Our target is a thiamine-binding protein domain-containing protein from Aerococcaceae.

Here is its sequence: MSRGSIAFQVLPLYTEEKRSLAAIDRAIAHIQAQQDIHMSVGAFETTLEGEFARLMQVLEEAVVIAGENGEDIFVNVKLRYHKEGEMLTSEDKLAKYRS

And here is the starting nanobody, numbered sequentially along the chain: QVQLVESGGGLVQAGGSLRLSCAVSGRTSGVYYVGWFRQAPGKEREFVAGIFLLLDSTYVADSAKGRFTISRDNAKNSVYLQMDSLKPEDTALYYCAAYTLDDDPDDSKVTFYTYWGQGTQVTVSS

Predicted starting complex, target first:
């Protein structure tokens, strides 16, 4: 399974402070409700860790709910991706030489 | 306030199928996510599947991946769990849950609420 981490920061644009904080809080609340994701909230960004495709899905959902009330949302995203592969067994390695 | 009513449970043989329904009513405008959970006797409640209503994006727990599908009918305010290839270990009381967010107009806080249905029993005979 592919593993990854995402660091992101939601920045509502042209939005008064109270509404901006609500937009950010919606995103955080949605992520906190997910059962399968490790999340940490920092001073400048939120970090997610887990299976990469799932992280991308949750990031998209978080952005959409942050802007649900029509907010113009800018998001900074940093990604780390690592494809995990199974270690080939001795039989798997030998199989290609038998053909 | 949001009310949830599950239906569609019953007795089915292993390998069979059932479709559960979750009818969502009340103040539904703030509902953004609906999930299905289950609890077998002597076990903790566990997540089964969920749908994010703003995108119709879905997530199914590993124990049910490939066998269960979650969907919704917006016109009927209903969310469905299609359960195929049922196994005896799927026997449980199945609940739907609705997740809501409410913005407080007097401060910057968002309040998160979860509403639960009464549950519908699914029994899979071997």
């Amino acid at each position: 399974m592919s593993r990854g981490s995402i660091a992101f920061q939601v920045l509502p644009l042209y939005t008064e402070e109270k509404r901006s904080l609500a937009a950010i809080d919606r995103a955080i609340a949605h992520i906190q409700a997910q059962q399968d994701i490790h999340m940490s909230v920092g001073a400048f960004e939120t970090t997610l860790e887990g299976e990469f495709a799932r992280l991308m899905q949750v990031l998209e959902e978080a952005v959409v709910i942050a802007g649900e009330n029509g907010e113009d949302i800018f998001v900074n995203v940093k990604l780390r991706y690592h494809k995990e592969g199974e270690m080939l067994t001795s039989e798997d390695k030998l199989a290609k030489y038998r053909s | 306030q949001v009310q949830l009513v599950e239906s569609g449970g019953g007795l089915v043989q292993a390998g069979g199928s059932l479709r559960l329904s979750c009818a969502v009513s009340g103040r539904t405008s703030g509902v953004y996510y609906v999930g299905w959970f289950r609890q077998a006797p002597g076990k903790e409640r566990e997540f089964v599947a969920g749908i994010f209503l703003l995108l119709d994006s879905t997530y199914v727990a590993d124990s049910a991946k490939g066998r269960f599908t979650i969907s919704r009918d917006n016109a009927k305010n209903s969310v469905y769990l299609q359960m195929d290839s049922l196994k005896p270990e799927d026997t449980a009381l199945y609940y739907c849950a609705a997740y809501t967010l409410d913005d407080d107009p007097d401060d910057s806080k968002v309040t998160f609420y979860t509403y639960w249905g009464q549950g519908t029993q699914v029994t899979v005979s071997s």

Every structure and outcome you'll hear about is a computer prediction, untested by experiment.

We begin with two mutations in the binder's CDR3, D to W at position 107 and F to Y at position 112. Predicted binding is much weaker than for the parent, our best design so far. D107 only grazes the target's K18, while F112 rests against its A33. The mutant has no reliable pose, so we can't tell whether the bulky indole or the added hydroxyl is responsible.

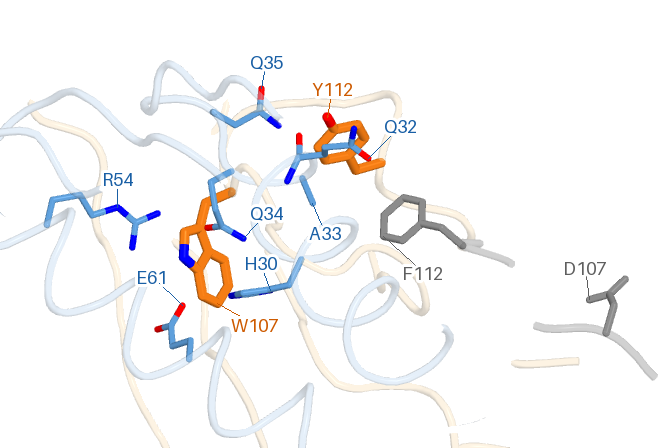
F to Y at 112 and D to W at 107, overlaid on the parent's pose near target A33, Q34 and Q35, with old side chains gray, new ones orange and target residues blue. Each close-up shows one of several predicted models, with close polar atoms joined by dashes; the discussion ignores those that don't recur across predictions.

L to G at position 101, also in CDR3, is likely a major setback. The leucine lies against the target's R26 and I65, and with glycine the complex can't be placed with confidence. Removing the side chain presumably leaves a hydrophobic gap and loosens the loop.

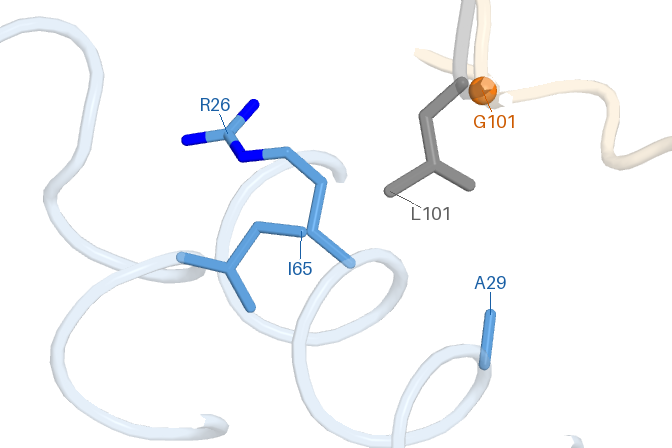
L to G at 101, with target R26, A29 and I65.

D to V at position 103, in the same loop, is predicted to strongly disfavor binding. The aspartate forms a salt bridge with the target's R26 and a hydrogen bond with its N69. Valine can make neither, and no dependable pose emerges, which suggests this spot needs a polar partner for the arginine.

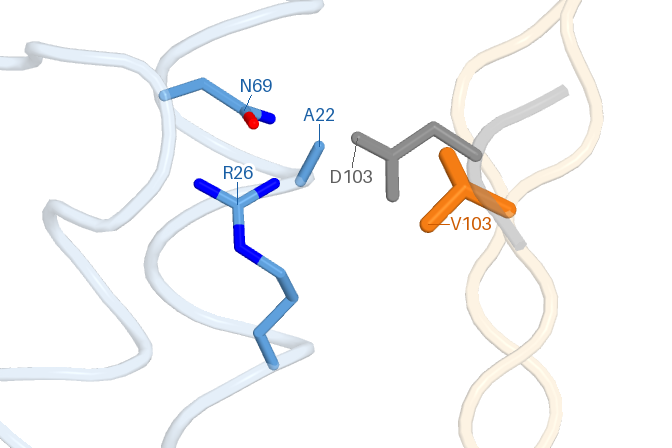
D to V at 103, with target A22, R26 and N69.

Now CDR2, and L to Y at position 55. Modelled binding drops far below the parent's. The leucine sits on a target helix, against E60, E61 and V64. With tyrosine the arrangement is uncertain; perhaps the long, rigid ring doesn't fit there.

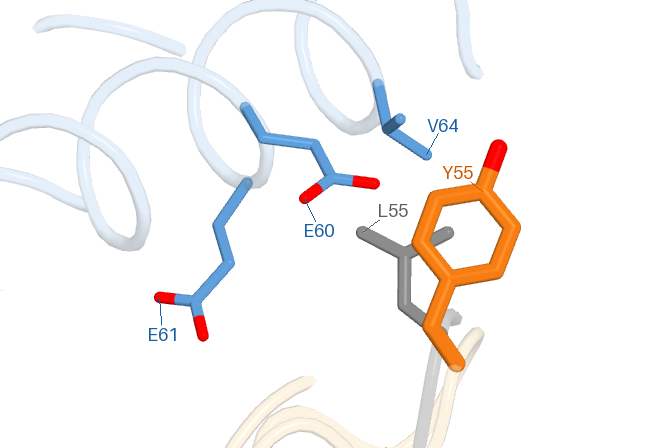
L to Y at 55, with target E60, E61 and V64.

Back in CDR3, S to Y at position 108 is likely an improvement. The serine touches the target's K18 and L21, whereas the tyrosine lies against K18 and R19. An aromatic ring suits the long stems of these basic side chains, and that may outweigh the loss of a backbone hydrogen bond between binder D106 and target K18. This mutant becomes the parent.

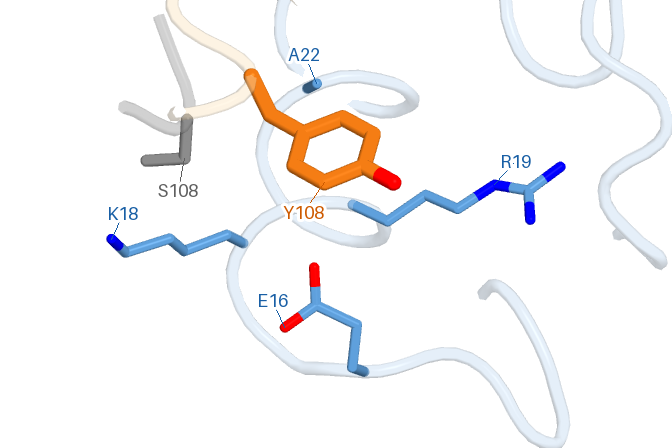
S to Y at 108, with the old binder overlaid on the new pose beside target E16, K18 and R19.

Y to H at position 59 in CDR2, together with T to I at position 114 in CDR3, is expected to favor binding. Like the tyrosine, the histidine hydrogen-bonds to the target's D36 and leans on D36 and R54. Neither residue at 114 makes a lasting contact, and the binder's framework F47 loses touch with target Q35. These contacts don't explain the gain, and we can't credit either mutation alone. Both are carried forward.

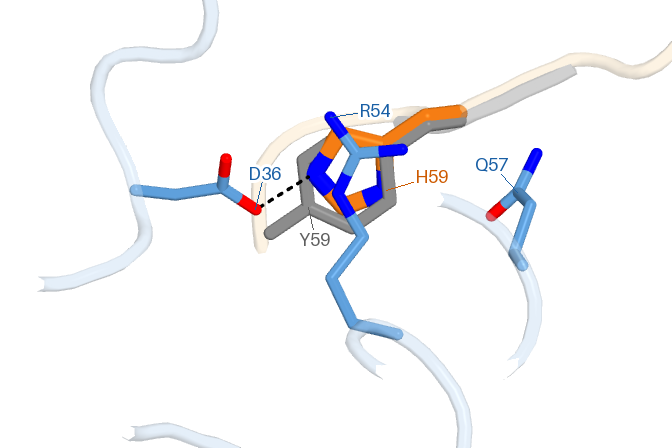
Y to H at 59, with target D36, R54 and Q57.

In CDR1, take Y to T at position 32 and Y to V at position 33. Predicted binding falls sharply relative to the parent. Both tyrosines press on the target's H30, and Y32 also reaches I65. Threonine keeps only I65, and valine hardly meets H30, so the short side chains seem to leave that histidine uncovered. Elsewhere, binder F52 loses target V64, and binder Y108 loses the hydrogen bond and packing it has with target E16 in this parent.

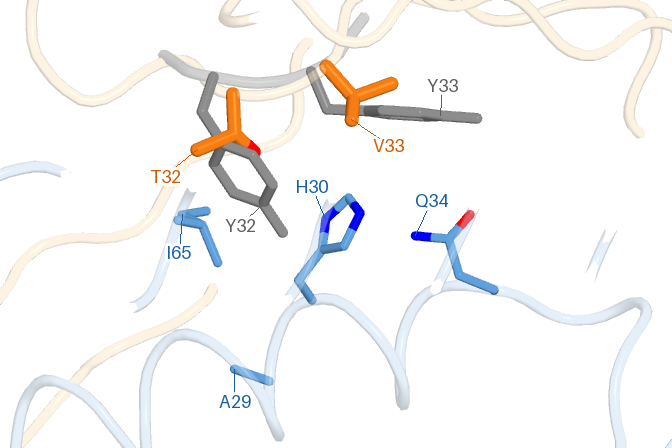
Y to T at 32 and Y to V at 33, with target A29, H30 and I65.

V to D at position 110, in CDR3, is probably a large step backward. The valine nestles against the target's A22, D25 and R26. Aspartate gains a salt bridge to R26 but gives up the other two, while binder Y108 comes off target E16 and binder F112 off target A33. The new ion pair apparently can't pay for the lost packing, and a negative charge near D25 may add repulsion.

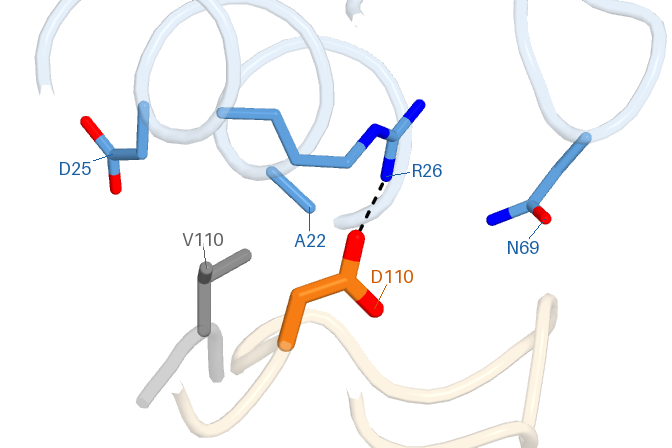
V to D at 110, with target A22, D25 and R26.

L to P at position 55, in CDR2, is computed to work heavily against binding. The leucine's packing on target E60, E61 and V64 gives way to a complex with no trustworthy pose. Proline has less reach and restricts the backbone, so it may distort the loop.

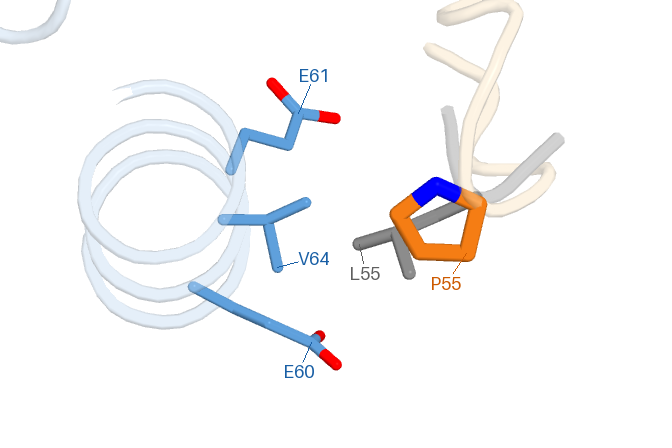
L to P at 55, overlaid on the parent's pose by target E60, E61 and V64.

Next we pair L to T at position 54 in CDR2 with Y to L at position 108 in CDR3. The prediction is much weaker binding than the parent's. L54 covers the target's V64, I65 and E68, while Y108 lies along E16, K18 and R19, hydrogen-bonding to E16. The mutant shrinks one hydrophobic side chain and removes the other site's ring and hydroxyl. Without a settled pose, we can't divide the blame.

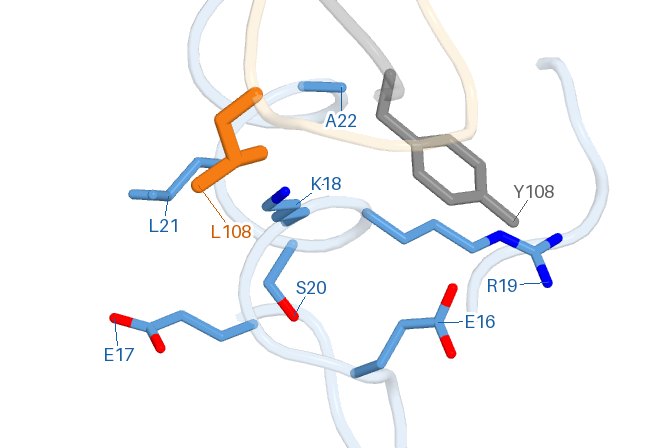
Y to L at 108, overlaid on the parent's pose by target E16, K18 and R19.

Y to L at position 32 in CDR1, with L to G at position 55 in CDR2, is likely a severe setback. The parent's tyrosine contacts target H30 and I65, and its leucine contacts E60, E61 and V64. The mutant finds no convincing placement. Losing the ring, emptying position 55, or both could account for that.

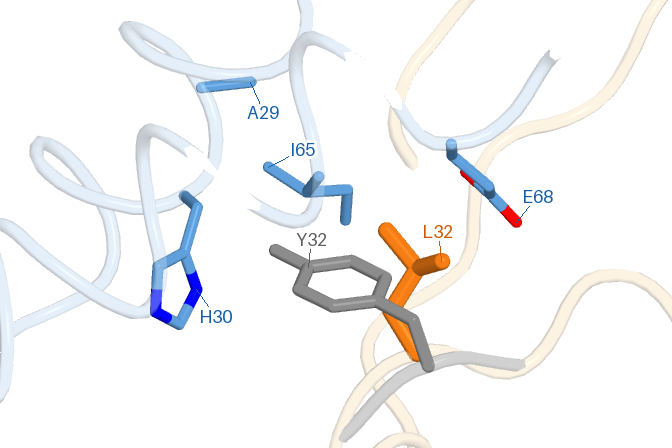
Y to L at 32, overlaid on the parent's pose by target H30, I65 and E68.

Y to N at position 33 in CDR1, plus V to Y at position 110 in CDR3, is predicted to hinder binding greatly. Y33 rests on the target's H30 and V110 on A22, D25 and R26, but the mutant's pose is unresolved. Asparagine may offer too little surface, or tyrosine may crowd the valine's site.

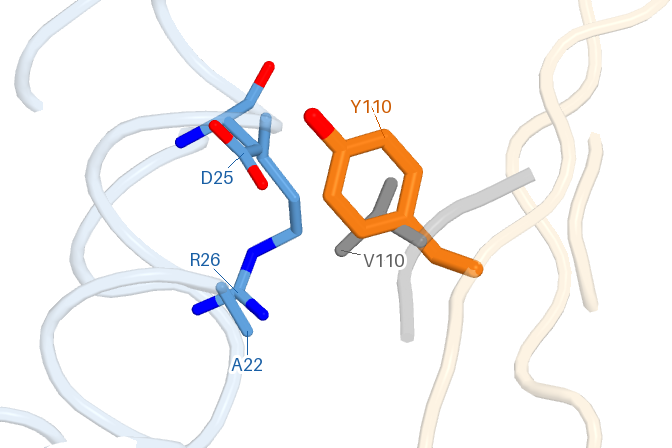
V to Y at 110, overlaid on the parent's pose by target A22, D25 and R26.

Now L to I at position 55 in CDR2, and D to T at position 103 in CDR3. Modelled binding improves on the parent. Isoleucine keeps target E60 and V64 but releases E61. Threonine trades the R26 salt bridge and N69 hydrogen bond for a hydrogen bond to R26. Recall the similarly shaped valine: the contrast suggests that a polar group matters here and a charge is optional.

Around them, binder Y32 gains a hydrogen bond to target H30, and binder S57 gains one to target Q57 along with packing on E61, while binder L54 leaves target E68. The benefit may come from this resettling, though neither mutation is tested alone. Both pass into the new parent.

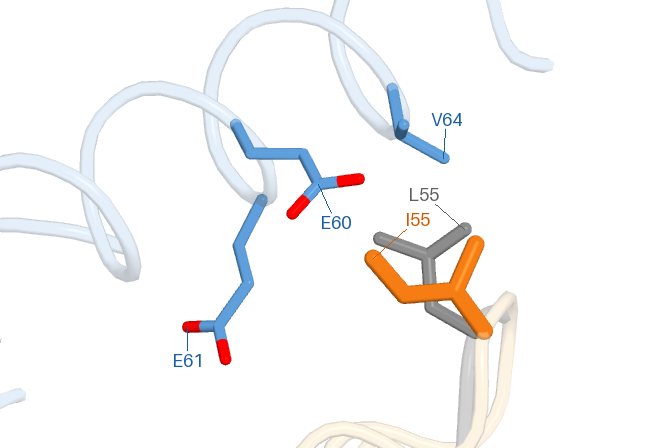
L to I at 55, with target E60, E61 and V64.

L to F at position 54, in CDR2, is likely a big loss. Phenylalanine keeps the leucine's contacts with target V64 and I65 and adds E68, so the contacts don't explain it. Touching more of the target needn't mean fitting it better.

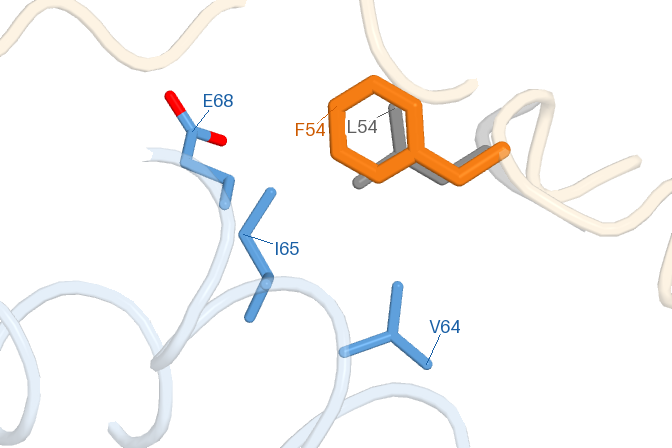
L to F at 54, with target V64, I65 and E68.

F to K at position 52, also in CDR2, is expected to strongly disfavor binding. The phenylalanine spans the target's H30, E61, V64 and I65, and lysine yields no credible pose. Although E61 could offer a countercharge, this largely hydrophobic site seems to need the ring's broad surface.

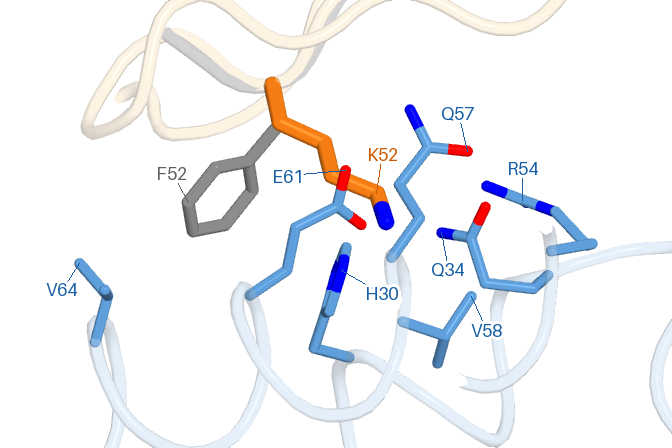
F to K at 52, with target H30, E61 and V64.

Take I to A at position 55 in CDR2, with Y to V at position 108 in CDR3. Predicted binding is weaker than the parent's. Alanine makes no stable contact where isoleucine meets target E60 and V64, and valine keeps only K18 of the tyrosine's E16, K18 and R19. Binder S57 also loses its packing on target E61 and now merely touches Q57, without the hydrogen bond. Both shorter side chains plausibly contribute.

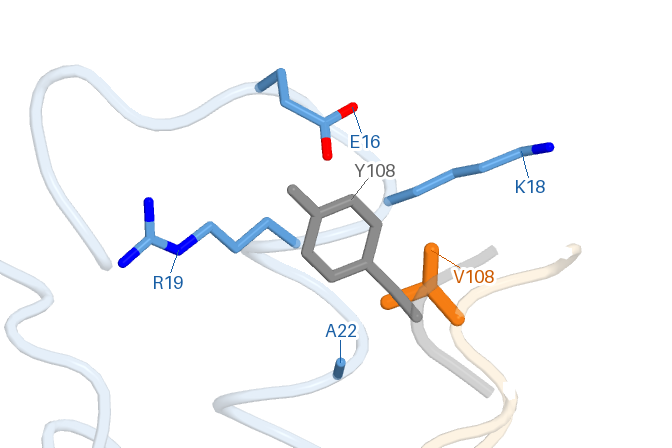
Y to V at 108, with target E16, K18 and R19.

So the best design carries L to I at 55, Y to H at 59, D to T at 103, S to Y at 108 and T to I at 114. It has a confidently modelled interface and is predicted to bind far better than the starting nanobody.

Here is its sequence: QVQLVESGGGLVQAGGSLRLSCAVSGRTSGVYYVGWFRQAPGKEREFVAGIFLLIDSTHVADSAKGRFTISRDNAKNSVYLQMDSLKPEDTALYYCAAYTLDTDPDDYKVTFYIYWGQGTQVTVSS

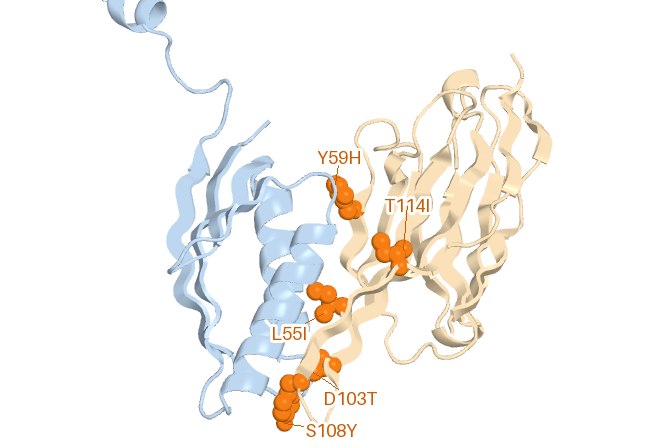
The whole final complex, with the target pale blue, the binder pale orange and side chains that differ from the start as orange spheres.

What does this target want from a binder? The predictions favor covering its H30, V64 and I65 with aromatic rings at binder positions 32, 33 and 52, flanked by leucines at 54 and 101. They favor a medium-sized aliphatic side chain at 55, against target E60 and V64, and a compact valine at 110, against target A22, D25 and R26. Tyrosine at 108 suits the target's K18 and R19.

They also favor polar partners: threonine or aspartate at 103 for target R26, and histidine or tyrosine at 59 for target D36. The best design keeps binder S57 hydrogen-bonded to target Q57 and E61, and binder Y99 and F112 on target A33.

And they argue against charges at 52 or 110, larger rings at 54 or 55, proline at 55, a purely nonpolar residue at 103, and stripping back the side chains that do the packing, though much of that last lesson comes from paired mutations.